A tryptophan, with a phenylalanine beside it, gives an aromatic character to the site considered here on a bacterial protein annotated as calpastatin. The binder is an 86-residue helical miniprotein.

Target sequence: MEDRHDLQRFVDAQDPVMDRVLAEIGAGRKTTHWMWFIFPQLASLGRSSTARLYGLHGREEALAYWQHPVLGPRLRQCCERLLEVPGHASALQIFGSPDDLKLRSSLTLFAAVAPEEPVFRRLLERFYDGHPDPLTAGQL

Starting binder sequence: PEVPGAELAALPPAERARVEARAARLNVLGDEIIRLIDRILREHPGPEGQRAGARFMAMANQAADDEDAKRALIRELRRWLRENPQ

Predicted starting complex, target first:
């Protein structure tokens, strides 16, 4: 009904490409442009206008994203698929620079707003030795 | 659909080259589309520019594997910028 945060922008961006996103993650190699709206980070961290458009404005919007009946399950699905990539592949190898740093920021954000969901912490452990993004953590 | 990297390595050399060349062309067009969307958002930071940028991003994603659609979208992005000067 009312989308106070305009989360529809994420749904609209994702709908045509979710199969492609999941296939690229499963193959362990991101090759197309989807980082901004699949693993969103705090808007304050965005260096481009596109990164800010798909940025989340604080804890409240991130929680609304996680609780969204479409976006939350999609984020979980992407994270679960990423855990299935063979363990020798690094985030840098899978995502490239700087998307590997955006992944850390996004996982840190969602680990904080969705503590009941272990997948975010599991990915932080796997790719970043359990170290959260200090820029994200400092703003929460 | 785009062939993942491991499956790509298993293709015969000529077929692999064709798939890689198409992916490269799509990436060049995709990069230009993203650059133009970011320009719209940068030059028009208000709600109108944000709505246009989000709409064009959804269109870009619809055209993700379609060379002709990407070229048409680039023309439409450039037209929008001409019709909406900063």

The binder's second and third helices lie across this target pair, Trp36 and Phe37. The second helix also meets target His33, Ser49 and Thr50, while the third helix and the loop after it reach the target stretch from Asp12 to Arg20. All structures and binding outcomes here are predictions, with no experimental measurement behind them. Each variant is compared with the parent sequence, meaning the best design up to that point.

## Variant 1: D31M

Asp31, in the binder's second helix, forms a hydrogen bond with target His33. The bottom line on D31M is poorer predicted binding. Methionine finds no lasting contact with the target, so the cost probably reflects a polar interaction given up for nothing in return. The parent sequence keeps Asp31.

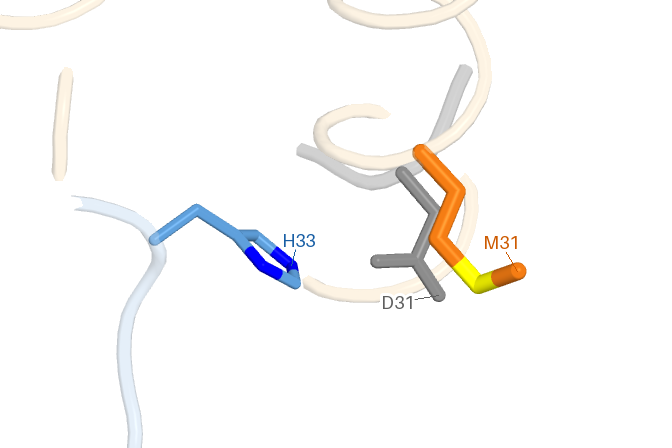
D31M is shown beside target His33, with the old side chain in gray, the new one in orange and the target residue in blue. Dashes in these pictures mark polar contacts in a single prediction; the text goes by what most predictions agree on, which may be fewer bonds.

## Variant 2: D38P

Two turns along the same helix, Asp38 forms hydrogen bonds to the backbone of target Ser49 and Thr50 and to the Thr50 side chain. Applied to this binder, D38P is predicted to be severely detrimental to binding, and it is dropped. The model cannot place the variant reliably. Proline lacks the carboxylate and also tends to distort a helix, so either effect could be responsible.

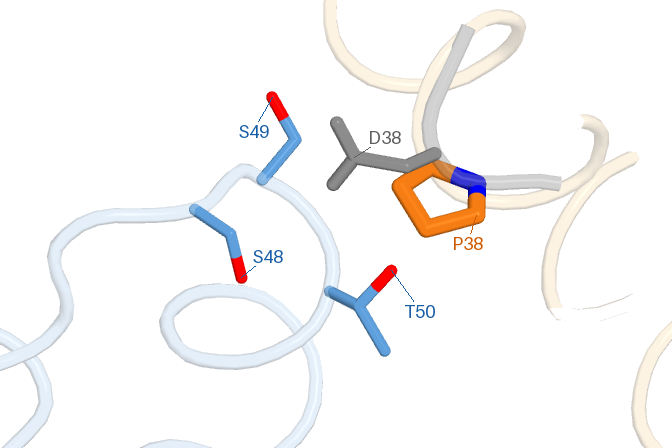
D38P is overlaid on the parent's pose, near target Ser48, Ser49 and Thr50.

## Variant 3: R42P

Arg42, also in the second helix, only grazes target Ser49. Given R42P, predicted binding drops sharply, and the arginine stays. No dependable complex emerges. With so little direct contact to lose, the likely cause is the backbone: proline has no amide hydrogen to donate within the helix and may disturb the segment carrying binder Asp38 and Leu41.

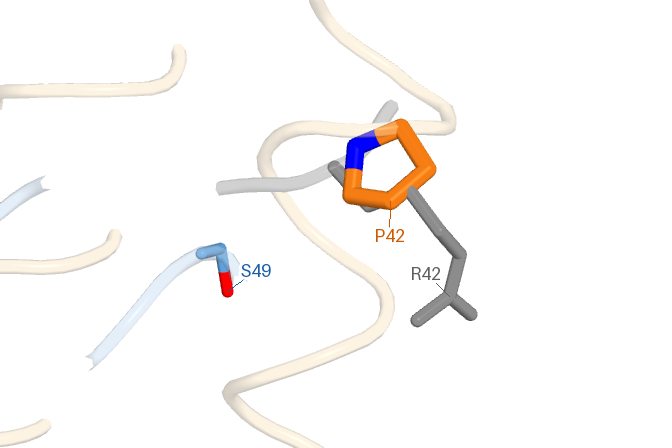
R42P is shown with target Ser49.

## Variant 4: M57L

Met57 extends from the binder's third helix onto target Trp36, Phe37 and Tyr54. Per the model, M57L probably impairs recognition of the target, and by a wide margin. Leucine keeps Trp36 and Phe37 but misses Tyr54. Elsewhere, binder Asn61 moves its hydrogen bond from the backbone of target Ala13 to that of His33, and binder Ala64 meets target Thr32, while binder Asp31 and Ala58 lose their interactions. A shorter, branched side chain seems to fit the aromatic patch only by shifting the interface. Met57 is retained.

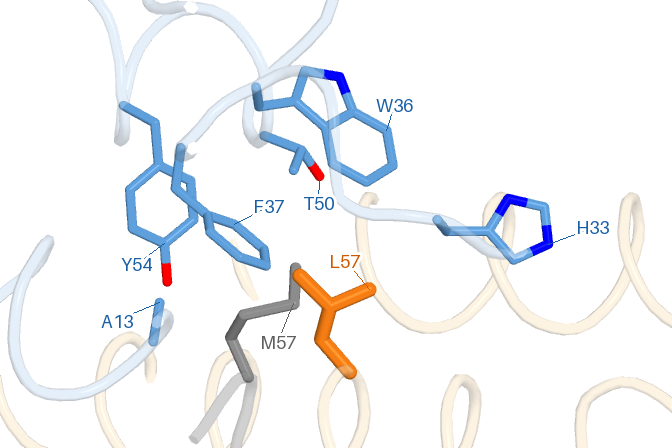
M57L is shown among target residues including Trp36, Phe37 and Tyr54.

## Variant 5: I37W+M57S

Ile37 in the second helix brushes target Thr50, and binder Met57 covers the aromatic patch. If we introduce I37W+M57S, we can expect far looser binding, so neither change is kept. The variant's position on the target is uncertain. Serine may leave the patch uncovered and tryptophan may crowd its surroundings, but their effects cannot be separated.

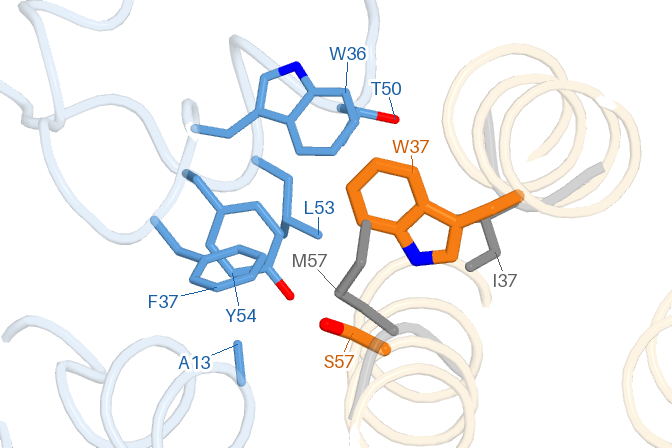
I37W+M57S is superimposed on the parent's pose, near target Trp36, Phe37, Thr50 and Tyr54.

## Variant 6: Q50H

Gln50, early in the third helix, rests against target Leu53. The prediction for Q50H comes down to poorer binding, and glutamine remains. Histidine still contacts Leu53, although binder Ala58 parts from target Asp12. The rigid ring might shift the helix, but the local contacts do not explain the result.

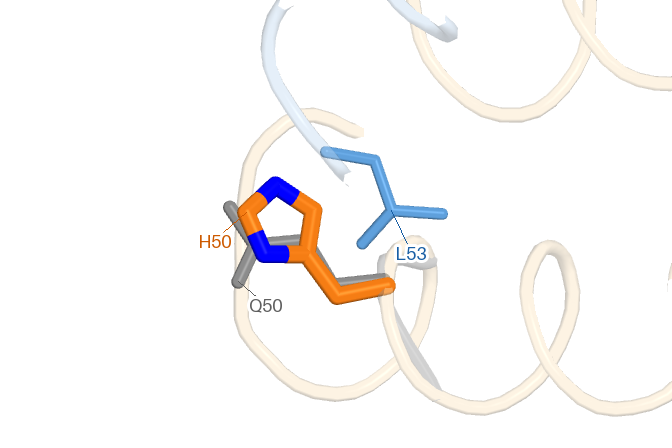
Q50H is shown beside target Leu53.

## Variant 7: D38T

Here threonine replaces binder Asp38, the hydrogen-bonding partner of target Ser49 and Thr50. D38T is predicted to be highly detrimental to binding and is set aside. The model settles on no clear arrangement. Threonine is polar, but its short, neutral side chain probably cannot match a carboxylate as an acceptor for backbone amides.

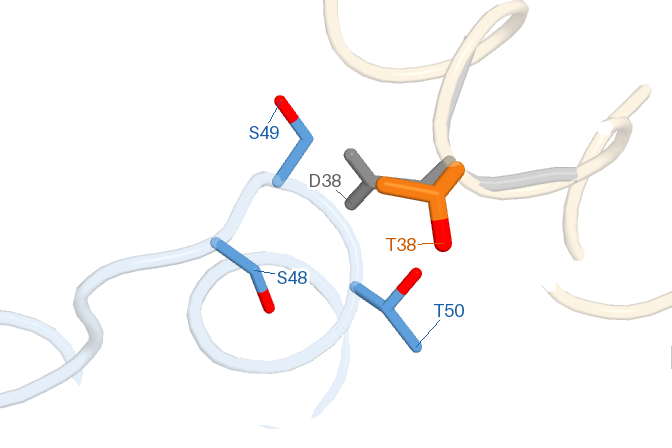
D38T is laid over the parent's pose beside target Ser48, Ser49 and Thr50.

## Variant 8: R42S+N61L

Binder Arg42 lies at the edge of target Ser49. Asn61, in the third helix, bonds to the backbone of target Ala13 and nestles against Pro16, Val17 and Phe37. With R42S+N61L, computed binding falls steeply, and the parent sequence stands. No trustworthy placement is found. Leucine is close to asparagine in size but cannot make its hydrogen bond, a plausible cause, though R42S may contribute.

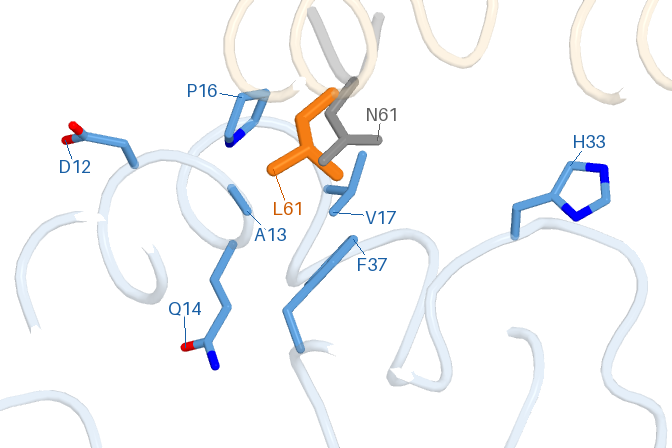
N61L is overlaid on the parent's pose, near target Ala13, Pro16, Val17 and Phe37.

## Variant 9: D38V

Valine now takes the place of binder Asp38, opposite target Ser49 and Thr50. According to the model, D38V probably impairs recognition greatly, so it is not carried forward. The bound arrangement is unresolved. Valine's side chain forms no hydrogen bonds, and like threonine it is a modest helix former. Together with the proline and threonine variants, it points to the missing carboxylate as the common cause.

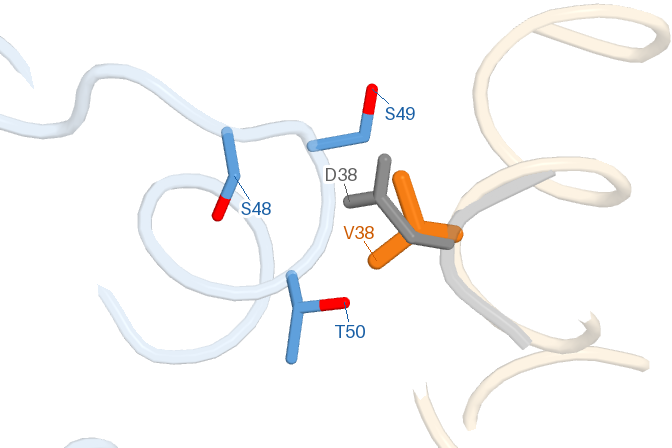
D38V is superimposed on the parent's pose with target Ser48, Ser49 and Thr50.

## Variant 10: D31S+M57Q

This pair alters binder Asp31, which bonds to target His33, and binder Met57, which lies on the aromatic patch. On introducing D31S+M57Q, we see much looser modelled binding, and both changes are discarded. The complex cannot be modelled with confidence. Glutamine has roughly methionine's reach, but its polar amide may suit the rings poorly, while serine may be too short for His33. Neither effect is isolated.

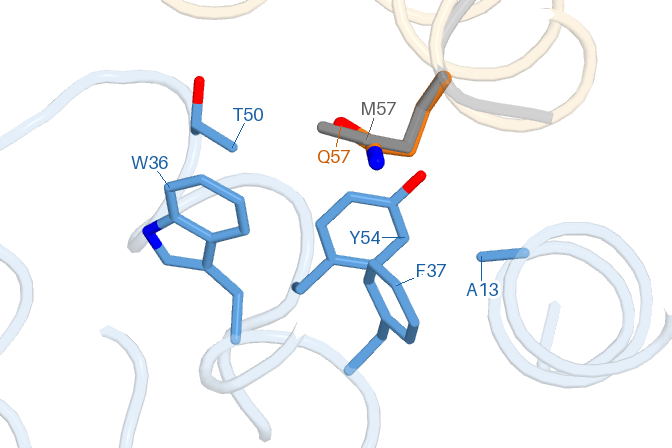
M57Q is laid over the parent's pose, near target Trp36, Phe37 and Tyr54.

## Variant 11: E2Y

Glu2, in the binder's N-terminal loop, has no persistent contact with the target. The bottom line on E2Y is improved predicted binding. Tyrosine lies against target Arg20, Ala23 and Glu24, extending the interface along that helix. Its ring probably covers the alanine and the aliphatic stems of the charged residues, where glutamate may have been repelled by Glu24. E2Y enters the parent sequence.

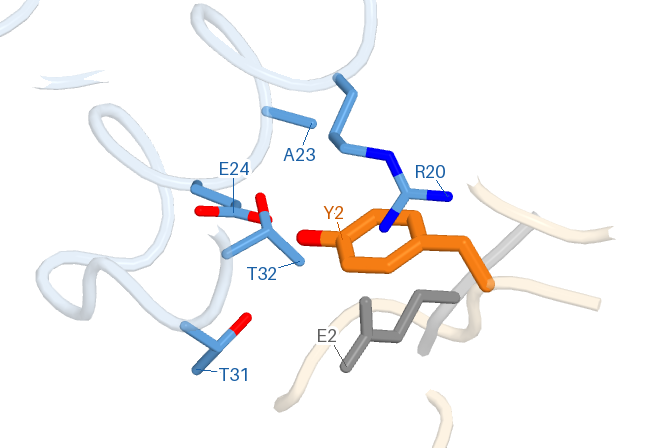
E2Y is shown with target residues including Arg20, Ala23 and Glu24.

## Variant 12: D38S+A58G

In the new parent sequence, Asp38 still bonds to target Ser49 and Thr50, and Ala58 in the third helix touches target Asp12. Applied to this binder, D38S+A58G is predicted to be very detrimental, and neither change is adopted. The model yields no reliable docking. The result fits the other replacements of Asp38, although glycine could also weaken the third helix.

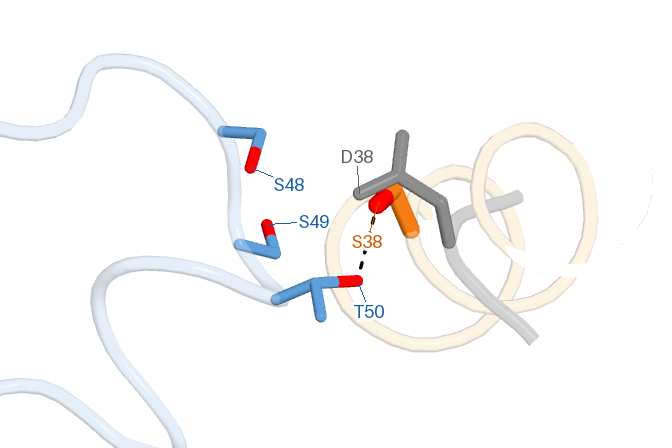
D38S is shown beside target Ser48, Ser49 and Thr50.

## Variant 13: R42E+Q50R

Binder Arg42 makes glancing contact with target Ser49, and binder Gln50 leans on target Leu53. Given R42E+Q50R, predicted binding drops. Glu42 gains a hydrogen bond to Ser49 and a salt bridge to target Arg52, whereas Arg50 scarcely reaches Leu53. The lost packing may outweigh the new polar contacts, which must compete with water. R42E is not tested alone, and the parent sequence is unchanged.

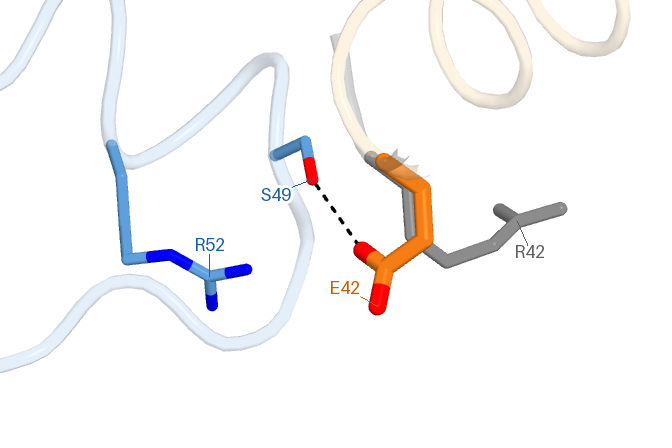
R42E is shown with target Ser49 and Arg52.

## Variant 14: L41E+R42N

Leu41 in the second helix sits against target Ser49, Thr50 and Leu53, while its neighbour Arg42 skims Ser49. Per the model, L41E+R42N probably impairs recognition severely, and the pair is left behind. No well-defined complex results. Placing a charge where leucine was packed is the likelier cause, but a share for R42N cannot be excluded.

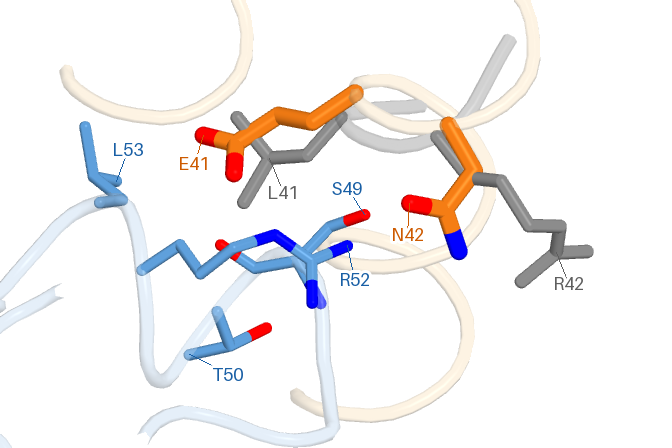
L41E+R42N is overlaid on the parent's pose with target Ser49, Thr50, Arg52 and Leu53.

## Variant 15: A54T+A58K

Both alanines belong to the third helix: Ala54 lightly touches target Leu53 and Tyr54, and Ala58 contacts target Asp12. If we introduce A54T+A58K, we can expect tighter binding. Thr54 now rests on Leu53, and Lys58 maintains the contact with Asp12. Threonine may fill a small gap and lysine may complement the nearby negative charge, but neither can be credited alone. Both join E2Y in the parent sequence.

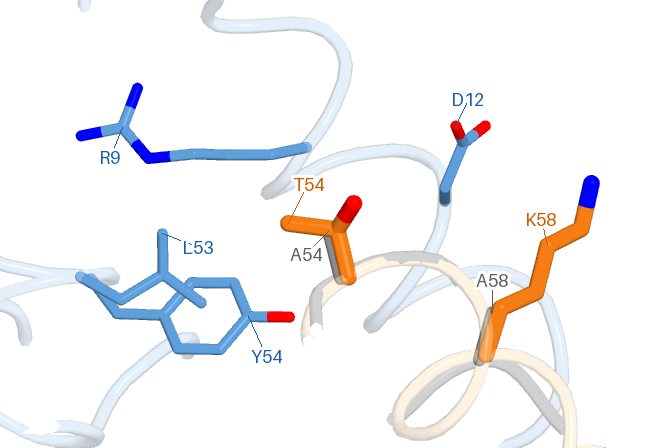
A54T+A58K is shown with target Arg9, Asp12, Leu53 and Tyr54.

## Variant 16: N27T

Asn27, in the second helix, has only marginal contact with target Thr31 and Thr32. For N27T, the predicted result is binding essentially unaffected. Threonine makes no sustained contact, suggesting that this position contributes little. A salt bridge appears between binder Lys58 and target Asp12 without evident net benefit, and Asn27 is kept.

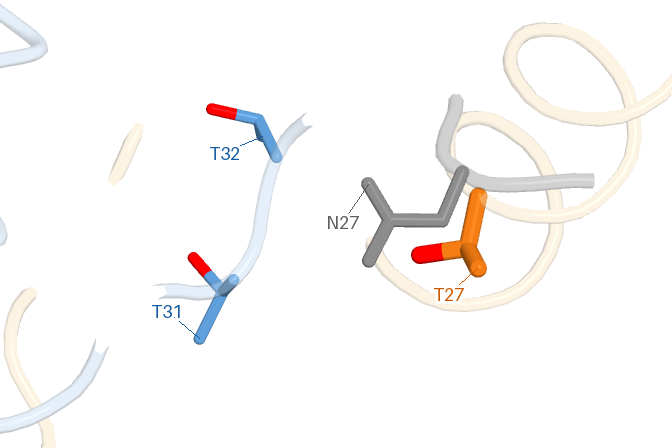
N27T is shown near target Thr31 and Thr32.

## Variant 17: A64I

Ala64, in the loop after the third helix, just reaches target Val17 and Arg20. In this binder, A64I is predicted to be beneficial for binding. Isoleucine fits against target Val17, Arg20 and Thr32, probably burying surface that a methyl group leaves open. The change is added to the parent sequence.

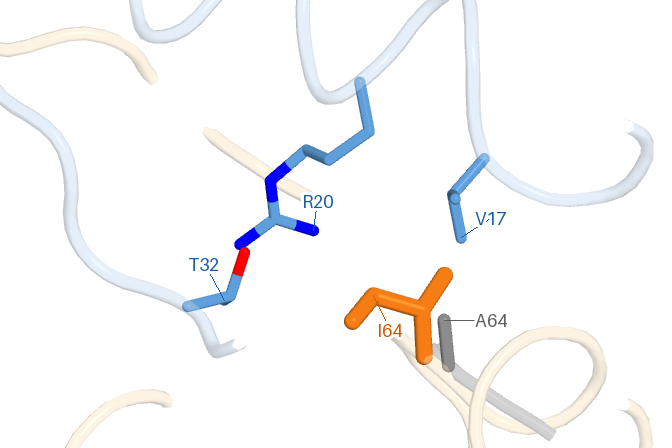
A64I is shown with target Val17, Arg20 and Thr32.

## Variant 18: P4T

Pro4, in the N-terminal loop, makes faint contact with target Ala27. Computed binding, given P4T, stays about level. Threonine sits more fully against Ala27, but this small peripheral contact apparently adds little. The parent sequence retains proline.

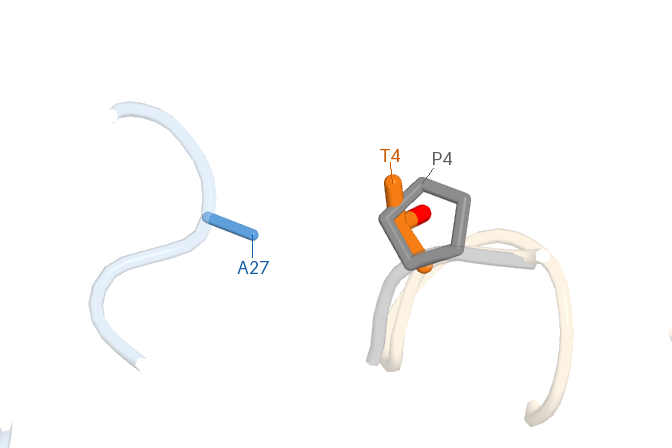
P4T is shown beside target Ala27.

## Variant 19: I34M+N61F

Ile34 in the second helix lies against target His33 and Trp36. Binder Asn61 bonds to the backbone of target Ala13 and contacts Pro16 and Val17. The model indicates that I34M+N61F probably impairs recognition greatly, so neither change is kept. Met34 preserves isoleucine's partners, and Phe61 touches target Ala13, Val17 and Phe37 without the hydrogen bond. Binder Asp38 gains contact with target Ser49, but binder Met57 loses Trp36 and Phe37, and binder Thr54 loses Leu53. The bulky ring may prop the third helix away from the target, although I34M could share responsibility.

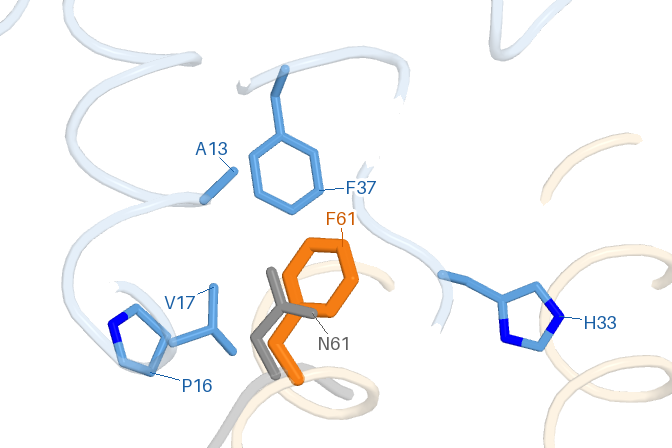
N61F is shown among target Ala13, Pro16, Val17, His33 and Phe37.

## The resulting design

The best design of the series is E2Y+A54T+A58K+A64I. It is predicted to bind far better than the starting sequence, and its interface is modelled with confidence.

Final binder sequence: PYVPGAELAALPPAERARVEARAARLNVLGDEIIRLIDRILREHPGPEGQRAGTRFMKMANQAIDDEDAKRALIRELRRWLRENPQ

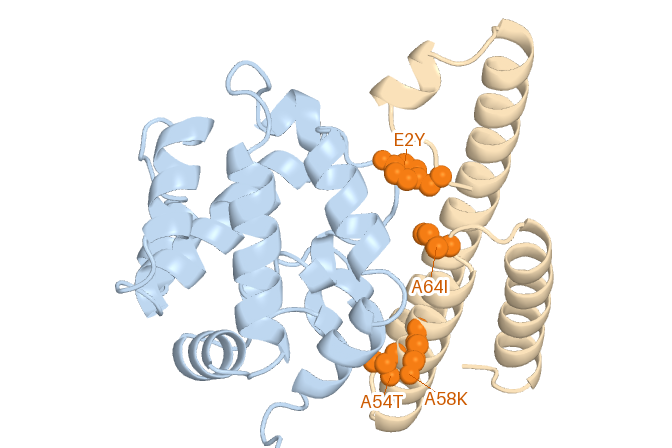
The whole final complex is shown with the target in pale blue, the binder in pale orange and the side chains that differ from the start as orange spheres.

## What this target wants

The predictions favor a closely matched core. Binder position 38 needs aspartate to engage target Ser49 and Thr50, and position 57 needs methionine's long, flexible, nonpolar chain across target Trp36, Phe37 and Tyr54. Single changes also support binder Asp31 opposite target His33 and binder Gln50 against target Leu53. Paired changes suggest, less firmly, keeping a nonpolar leucine at 41 and a compact, hydrogen-bonding asparagine at 61. Binder Ile34, Gln62 and Asp65, the last in a salt bridge with target Arg20, complete the modelled interface but are not tested individually.

The predicted gains come where the starting side chains are small or disengaged: an aromatic ring at position 2 for the target helix bearing Ala23, a larger aliphatic group at 64 near target Val17, and threonine at 54 together with lysine at 58. The predictions argue against proline in the second helix, any of the tested substitutes for Asp38 or Met57, and probably a charge at 41 or a large hydrophobic group at 61. They favor adding packing around the core while leaving its hydrogen bonds and aromatic contacts in place.